Q: Which surface of the target does the binder cover?

A: The target is ubiquitin-conjugating enzyme E2 G2, and the helical, 84-residue minibinder lies across part of its sheet, the end of its first helix and a stretch near its C-terminus. All structures and binding outcomes here are computed, not measured.

Q: The target sequence is MAGYALKRLMAEYKQLTLNPPEGIIAGPISEDNFFEWECLITGPDETCFENGVFPARIIFPQDYPLSPPKMQFTCDIFHPNIYPDGRVCISILHSPGDDPTGYESSAERWSPVQSIEKILLSVVSMLAEPNDESAANVNAAKMWREDRLQFERIADSLVRKTLCLPPNTSL

The starting binder is DEEEFRELKRKLKMIVKILLKAIDDSSDDDDETDEMREKYEDILEKIKKSKNIEQLREVKSELKDAIPSNNEAGAILRRYLENL

The two are predicted to dock like this:
């Protein structure tokens, strides 16, 4: 089981290295452990996330690709489909019948034909178009619906902390 | 070869564009911000004007030194760059 998962992860890493999606960097943190990846996702243009460079960690199960990985942002981010602790809650990361919010019905679920690349592209889509009916962060979802300007101010303030350029060296 | 050259050139441009995009949302245009933007724009121009893999490797080294080191996103960029 682990040997098949490892071969699959190595093949997907090779593919991502040869043909990286625009604005996305992903790979194992160490080549000694292909079950733990790091990634950078840049914010979609013309959104309040546009200038963000968002680090995340992806943890793969031993039976990958039978089960989906878990993905967690390692920066602060304010978004309806991201738990306050950074865990990503979108349909492609959920097996059929595993709907933690109870409202996801039409979106594509995890299956073994999905890929790391498709997960990463789905996360970019999520940043551009939140699903406020499937709230992992109830406060963010409410604010997205009812006070979009305040949502964007909070999100933008966190975006400015991701890469932090120029580096903040003052007291 | 030519394929390796084109791939490295594209990936270096992507990294610099990420850095430039992160600066463009700065609320204050101070001297430090302007100098950093000019530095990244100069590196981007060097990448565009590079004609062989060895010129790109020189620019890669310059870019590595210009990525922030106190920051998780910067650390991931530096690791990615090192593996190119």
């Amino acid at each position: 089981m682990a040997g098949y998962a490892l071969k699959r992860l190595m093949a997907e890493y090779k593919q991502l290295t040869l043909n990286p999606p625009e604005g996305i960097i992903a790979g194992p943190i160490s080549e000694d452990n292909f079950f733990e990846w790091e990634c950078l996702i840049t914010g979609p243009d013309e959104t309040c996330f546009e200038n963000g460079v968002f680090p995340a960690r992806i943890i793969f199960p031993q039976d990958y690709p039978l089960s989906p990985p878990k993905m967690q942002f390692t920066c602060d981010i304010f978004h309806p489909n991201i738990y306050p602790d950074g865990r990503v809650c979108i349909s492609i990361l959920h097996s059929p019948g595993d709907d933690p919010t109870g409202y996801e019905s039409s979106a594509e679920r995890w299956s073994p034909v999905q890929s790391i690349e498709k997960i990463l592209l789905s996360v970019v889509s999520m940043l551009a178009e939140p699903n406020d009916e499937s709230a992992a962060n109830v406060n963010a979802a409410k604010m997205w619906r009812e006070d979009r300007l305040q949502f964007e101010r909070i999100a933008d303030s966190l975006v400015r902390k991701t890469l932090c350029l120029p580096p903040n060296t003052s007291l | 070869d030519e394929e390796e050259f084109r791939e490295l050139k594209r990936k270096l441009k992507m990294i610099v564009k990420i850095l430039l995009k992160a600066i463009d949302d700065s609320s204050d245009d101070d001297d430090e911000t302007d100098e950093m933007r000019e530095k990244y724009e100069d590196i981007l121009e060097k990448i565009k004007k590079s004609k062989n893999i060895e010129q790109l490797r020189e620019v890669k080294s310059e870019l590595k030194d210009a990525i922030p080191s106190n920051n998780e996103a910067g650390a991931i960029l530096r690791r990615y760059l090192e593996n190119l």

True or false: a variant with alanine in place of Pro68 and aspartate in place of Glu72 would outperform this starting binder.

A: False, it is predicted to underperform. In a binder loop, Pro68 rests on target Leu165, whereas alanine only grazes Pro166. In the fourth helix, aspartate keeps glutamate's contacts with target Pro55 and Thr74. Lost proline packing may matter, but the substitutions are not separated. The start remains the working design.

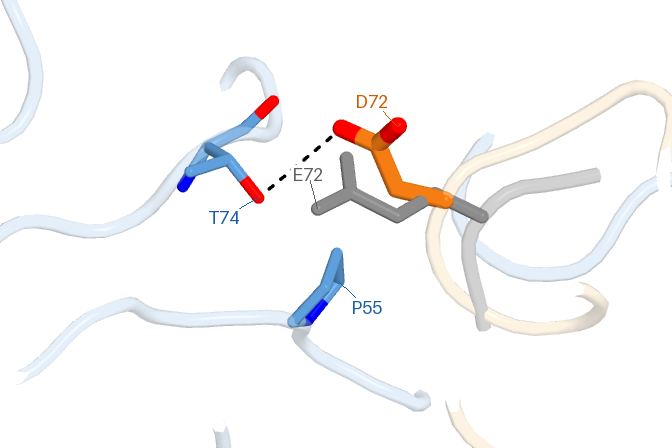
Aspartate in place of Glu72 near target Pro55 and Thr74, with the old side chain gray, the new orange and target residues blue. The close-ups each come from a single predicted structure, whose polar contacts are dashed; the discussion ignores those that don't recur across predictions.

Q: Do isoleucine in place of Met14 and leucine in place of Asn71 make a weaker binder?

A: Yes, it is modelled as weaker. In the binder's first helix, position 14 trades target Ile25 for Pro20. Loop residue Asn71 hydrogen-bonds to the backbone of target Thr162 and Leu163, which leucine's hydrocarbon side chain cannot do. Either change could be responsible, and neither is kept.

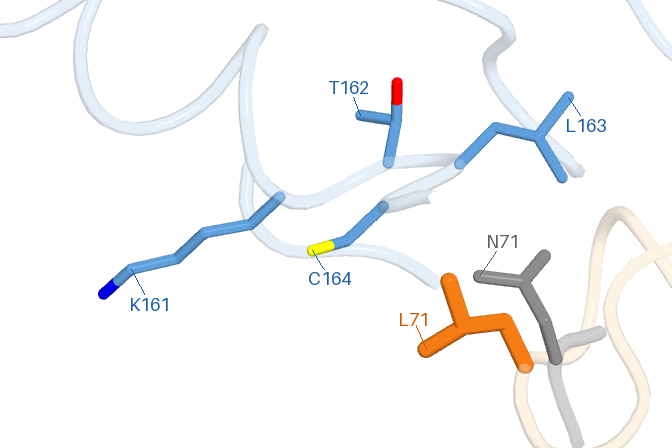
Leucine in place of Asn71, near target Thr162, Leu163 and Cys164.

Q: With serine in place of Asp1 and glutamine in place of Met14, what would you anticipate?

A: A predicted improvement. At the binder's tip, position 1 makes no lasting contact either way. Glutamine retains methionine's packing on target Ile25, adds Pro20 and hydrogen-bonds to the Ile24 backbone. An amide plausibly suits this exposed backbone, though its effect is not isolated. Both substitutions enter the working design.

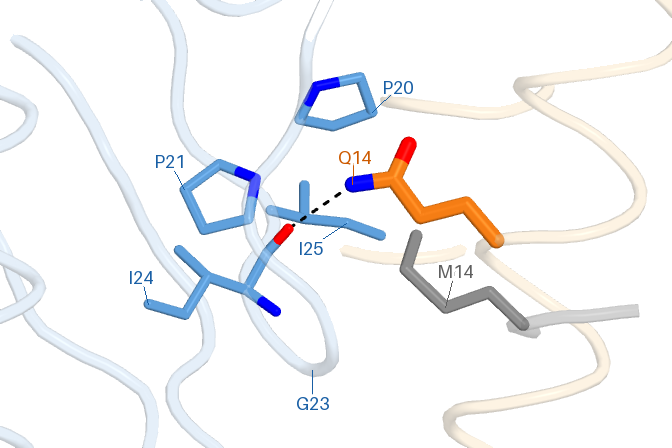
Glutamine in place of Met14, near target Pro20, Ile24 and Ile25.

Q: Does glutamine in place of Arg10 weaken binding?

A: No, it is expected to strengthen it. From the first helix, arginine bonds to target Thr17's backbone and touches Leu18 and Pro20. Glutamine both bonds to and packs against Leu18. Nearby, binder Glu3 gains a salt bridge to target Lys14, and binder Lys11 a hydrogen bond to target Tyr13. The shorter, neutral side chain may seat this helix better, and it carries forward.

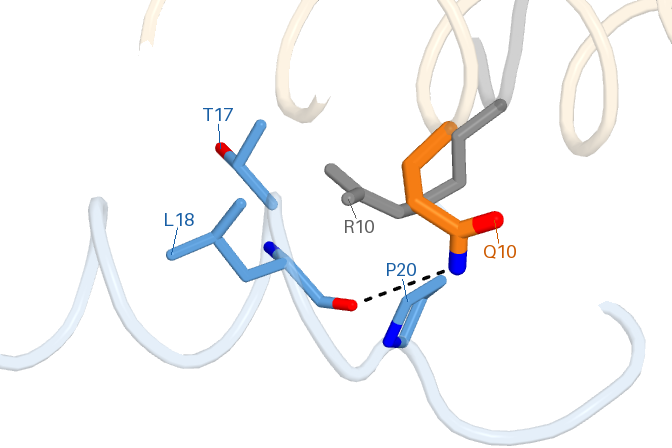
Glutamine in place of Arg10, near target Thr17, Leu18 and Pro20.

Q: What happens with arginine in place of Lys17 and glycine in place of Asp24?

A: Predicted binding deteriorates. Neither side chain at first-helix position 17 engages the target steadily. Asp24, in the following loop, forms a salt bridge with target Arg160 and a backbone hydrogen bond with Leu165. Glycine loses both, a likely cost, and merely brushes target Asn51. The pair is dropped.

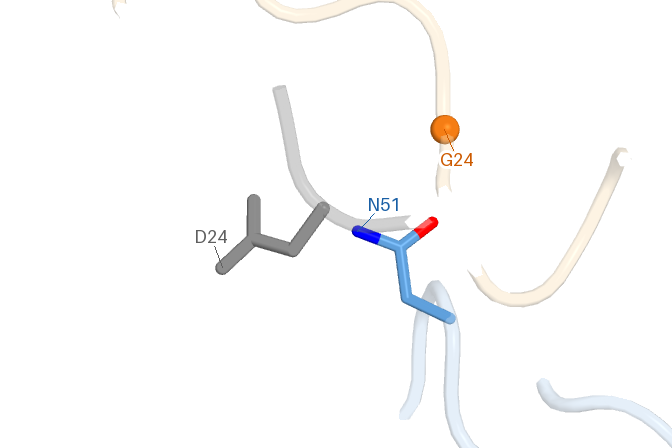
Glycine in place of Asp24 near target Asn51, with the old binder laid onto the new pose.

Q: True or false: lysine in place of Gln10, with glycine in place of Asp24, would beat the working design.

A: False, it is computed to fall short. Lysine keeps the bond to target Leu18's backbone but packs on Pro20 instead, and the contacts gained alongside Gln10 disappear. The bridge to target Arg160 is lost again, so lysine cannot take the blame alone.

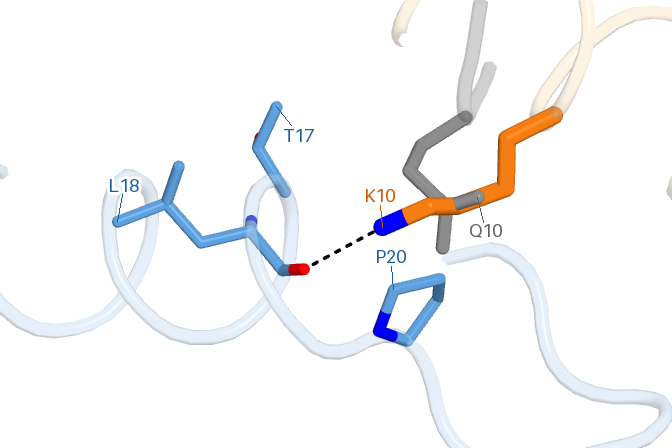
Lysine in place of Gln10, near target Thr17, Leu18 and Pro20.

Q: Does tyrosine in place of Leu77 make the binder weaker?

A: Yes, much weaker in the prediction. From the fourth helix, leucine sits on target Leu40. Tyrosine also reaches Ile25 and Val53, but the binder shifts and its Glu3, Gln10 and Lys11 lose contacts. The ring is probably too bulky for this spot on the sheet.

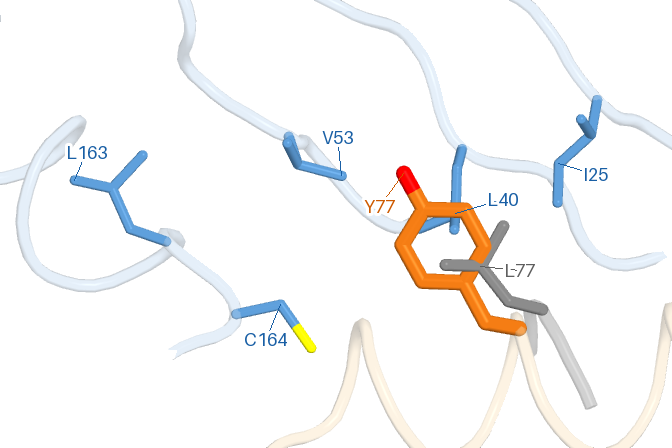
Tyrosine in place of Leu77, near target Ile25, Leu40 and Val53.

Q: What would you expect from glycine in place of Ala22?

A: Essentially no predicted change. At the end of the first helix, alanine's methyl touches target Leu163 and Leu165. Glycine gives that up but makes a backbone hydrogen bond with Leu165, perhaps an even trade. Alanine stays.

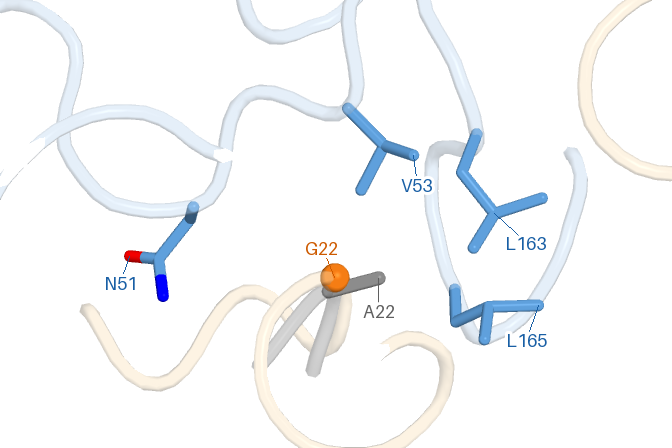
Glycine in place of Ala22, near target Leu163 and Leu165.

Q: Do methionine in place of Ile18 and tyrosine in place of Met36 weaken binding?

A: Yes, according to the prediction. First-helix Ile18 nestles against target Gly23, Ile24, Ile25, Thr42 and Val53; methionine exchanges Gly23 for Leu40. In the second helix, tyrosine adds target Pro167 to Met36's contacts with Leu165 and Pro166. Touching more residues need not mean fitting better, and neither substitution is adopted.

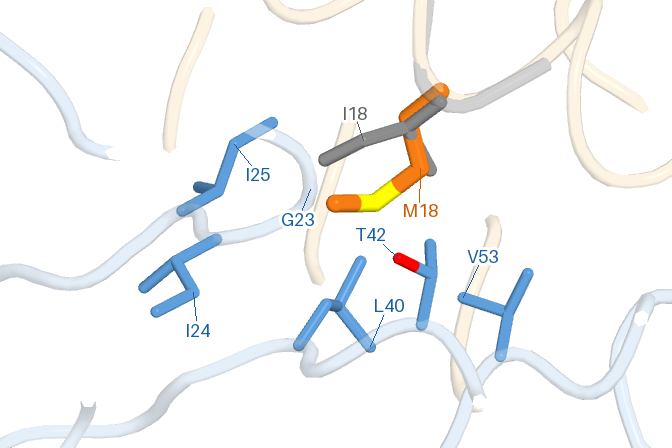
Methionine in place of Ile18, near target Gly23, Ile25, Leu40 and Val53.

Q: What happens with threonine in place of Lys21 and glutamine in place of Ala22?

A: Modelled binding declines. Late in the first helix, lysine lies along target Glu22, Gly23 and Thr42 and pairs with Asp45; short, uncharged threonine holds none of them. Glutamine bonds to the backbone of target Thr162 and Cys164, but binder Asp24 loses its hold on Arg160 and Leu165. The lost salt bridges may outweigh the gains.

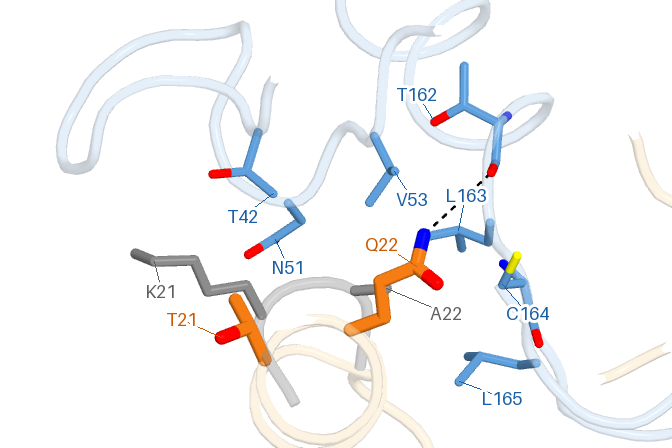
Threonine in place of Lys21 and glutamine in place of Ala22, near target Thr42, Thr162 and Cys164.

Q: True or false: tyrosine in place of Met36, with proline in place of Ala73, would outperform the working design.

A: False, they are predicted to roughly tie. Tyrosine again reaches target Pro167. In the fourth helix, proline keeps alanine's contact with target Leu40 and adds Leu163, which binder Asn71 releases. The pair seems tolerated but is not retained.

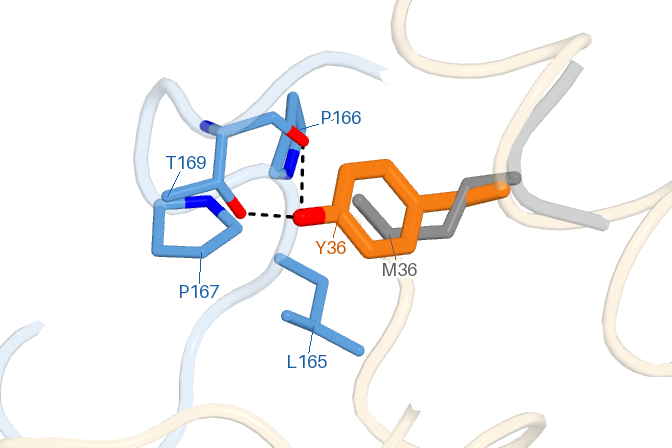
Tyrosine in place of Met36, near target Leu165, Pro166 and Pro167.

Q: Does methionine in place of Ile18, alone, make a weaker binder?

A: Yes, the computed binding is weaker. Methionine again swaps target Gly23 for Leu40, and binder Lys21 also leaves Gly23. Compact, branched isoleucine probably fits better than a flexible chain, which could explain the earlier decline with Tyr36 too.

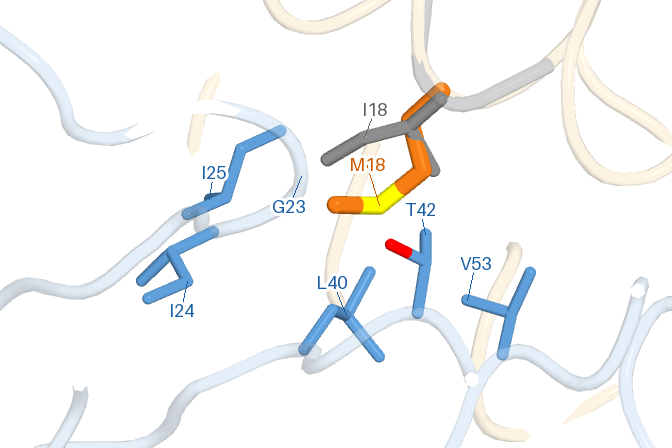
Methionine in place of Ile18, near target Gly23, Leu40 and Thr42.

Q: What would you anticipate from isoleucine in place of Leu19 and tyrosine in place of Leu84?

A: Much the same predicted binding. In the first helix, leucine skims target Leu163 and Leu165, and isoleucine only Leu165. At the binder's C-terminus, a backbone bond to target Glu31 gives way to glancing contact with Tyr13 and Glu31. Both positions look peripheral, and the leucines stay.

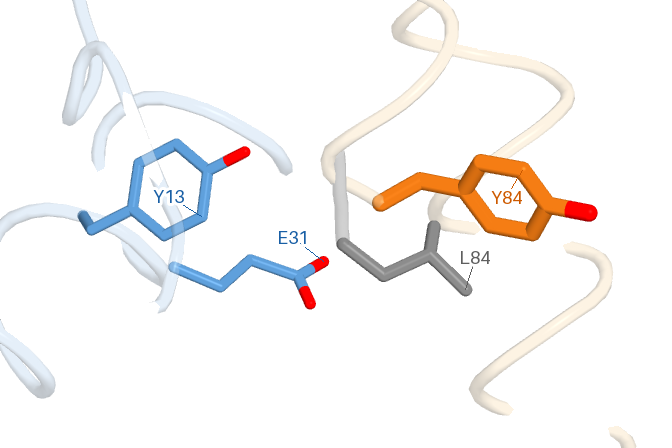
Tyrosine in place of Leu84, near target Tyr13 and Glu31.

Q: Does lysine in place of Tyr80 weaken binding?

A: It does in the prediction. The fourth-helix tyrosine covers target Ile25. Lysine leaves it for a salt bridge with Glu38 and a bond to the Pro28 backbone. These exposed polar contacts apparently do not repay the lost hydrophobic packing.

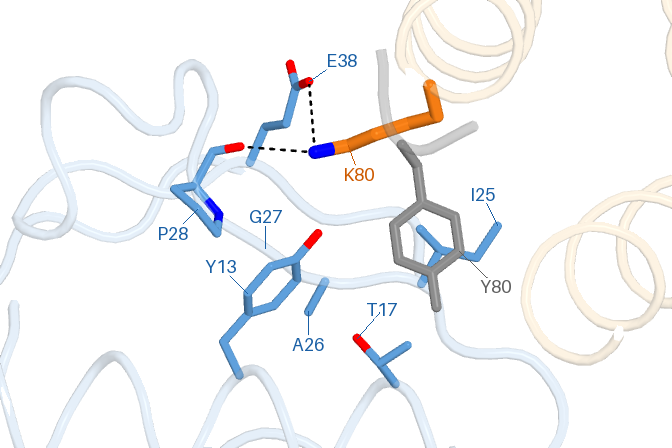
Lysine in place of Tyr80, near target Ile25, Pro28 and Glu38.

Q: What happens with glutamine in place of Leu19 and serine in place of Glu72?

A: Predicted binding deteriorates sharply. Glutamine loses leucine's light contact with target Leu163 and Leu165. Serine hardly reaches target Pro55 and loses the Thr74 hydrogen bond, while binder Lys21 and Ala22 also shed contacts. Both ends of the binder may loosen, but neither substitution's share is known.

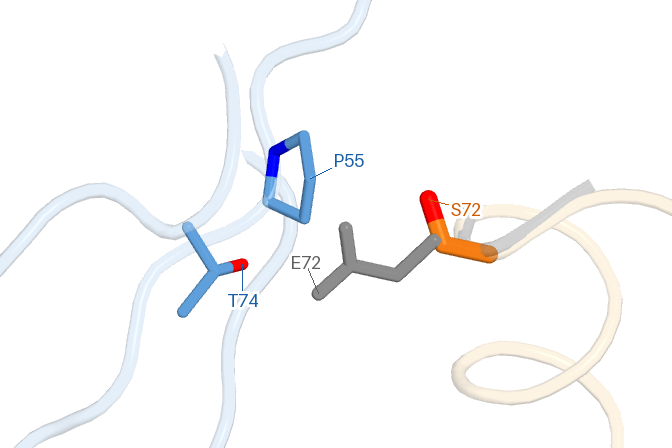
Serine in place of Glu72, near target Pro55 and Thr74.

Q: Which design is best overall?

A: The one with Ser1, Gln10 and Gln14, predicted to bind far better than the start, with a confidently modelled interface. Its sequence is SEEEFRELKQKLKQIVKILLKAIDDSSDDDDETDEMREKYEDILEKIKKSKNIEQLREVKSELKDAIPSNNEAGAILRRYLENL

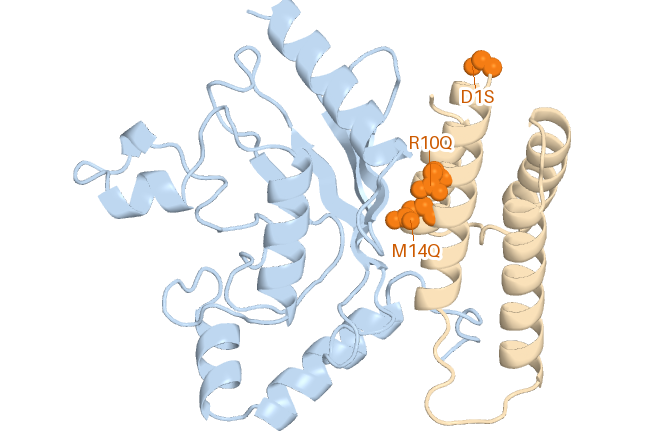
The final complex, with the target pale blue, the binder pale orange and side chains that differ from the start as orange spheres.

Q: What does this target want from a binder?

A: The predictions favor neutral amides at binder positions 10 and 14, facing the exposed target backbone from Leu18 to Ile24, with the clearer evidence at 10. Over the hydrophobic patch of target Ile25, Leu40 and Val53, they favor branched Ile18, moderately sized Leu77 and aromatic Tyr80.

With less certainty, since those substitutions come in pairs, they favor keeping binder Lys21 and Asp24 opposite target Asp45 and Arg160, and Glu72 within reach of target Pro55 and Thr74. Binder positions 22, 36, 73 and 84 tolerate the alternatives tried.

They argue against methionine at 18, a bulky ring at 77, trading the ring at 80 for a charge, and stripping the salt bridges around the patch.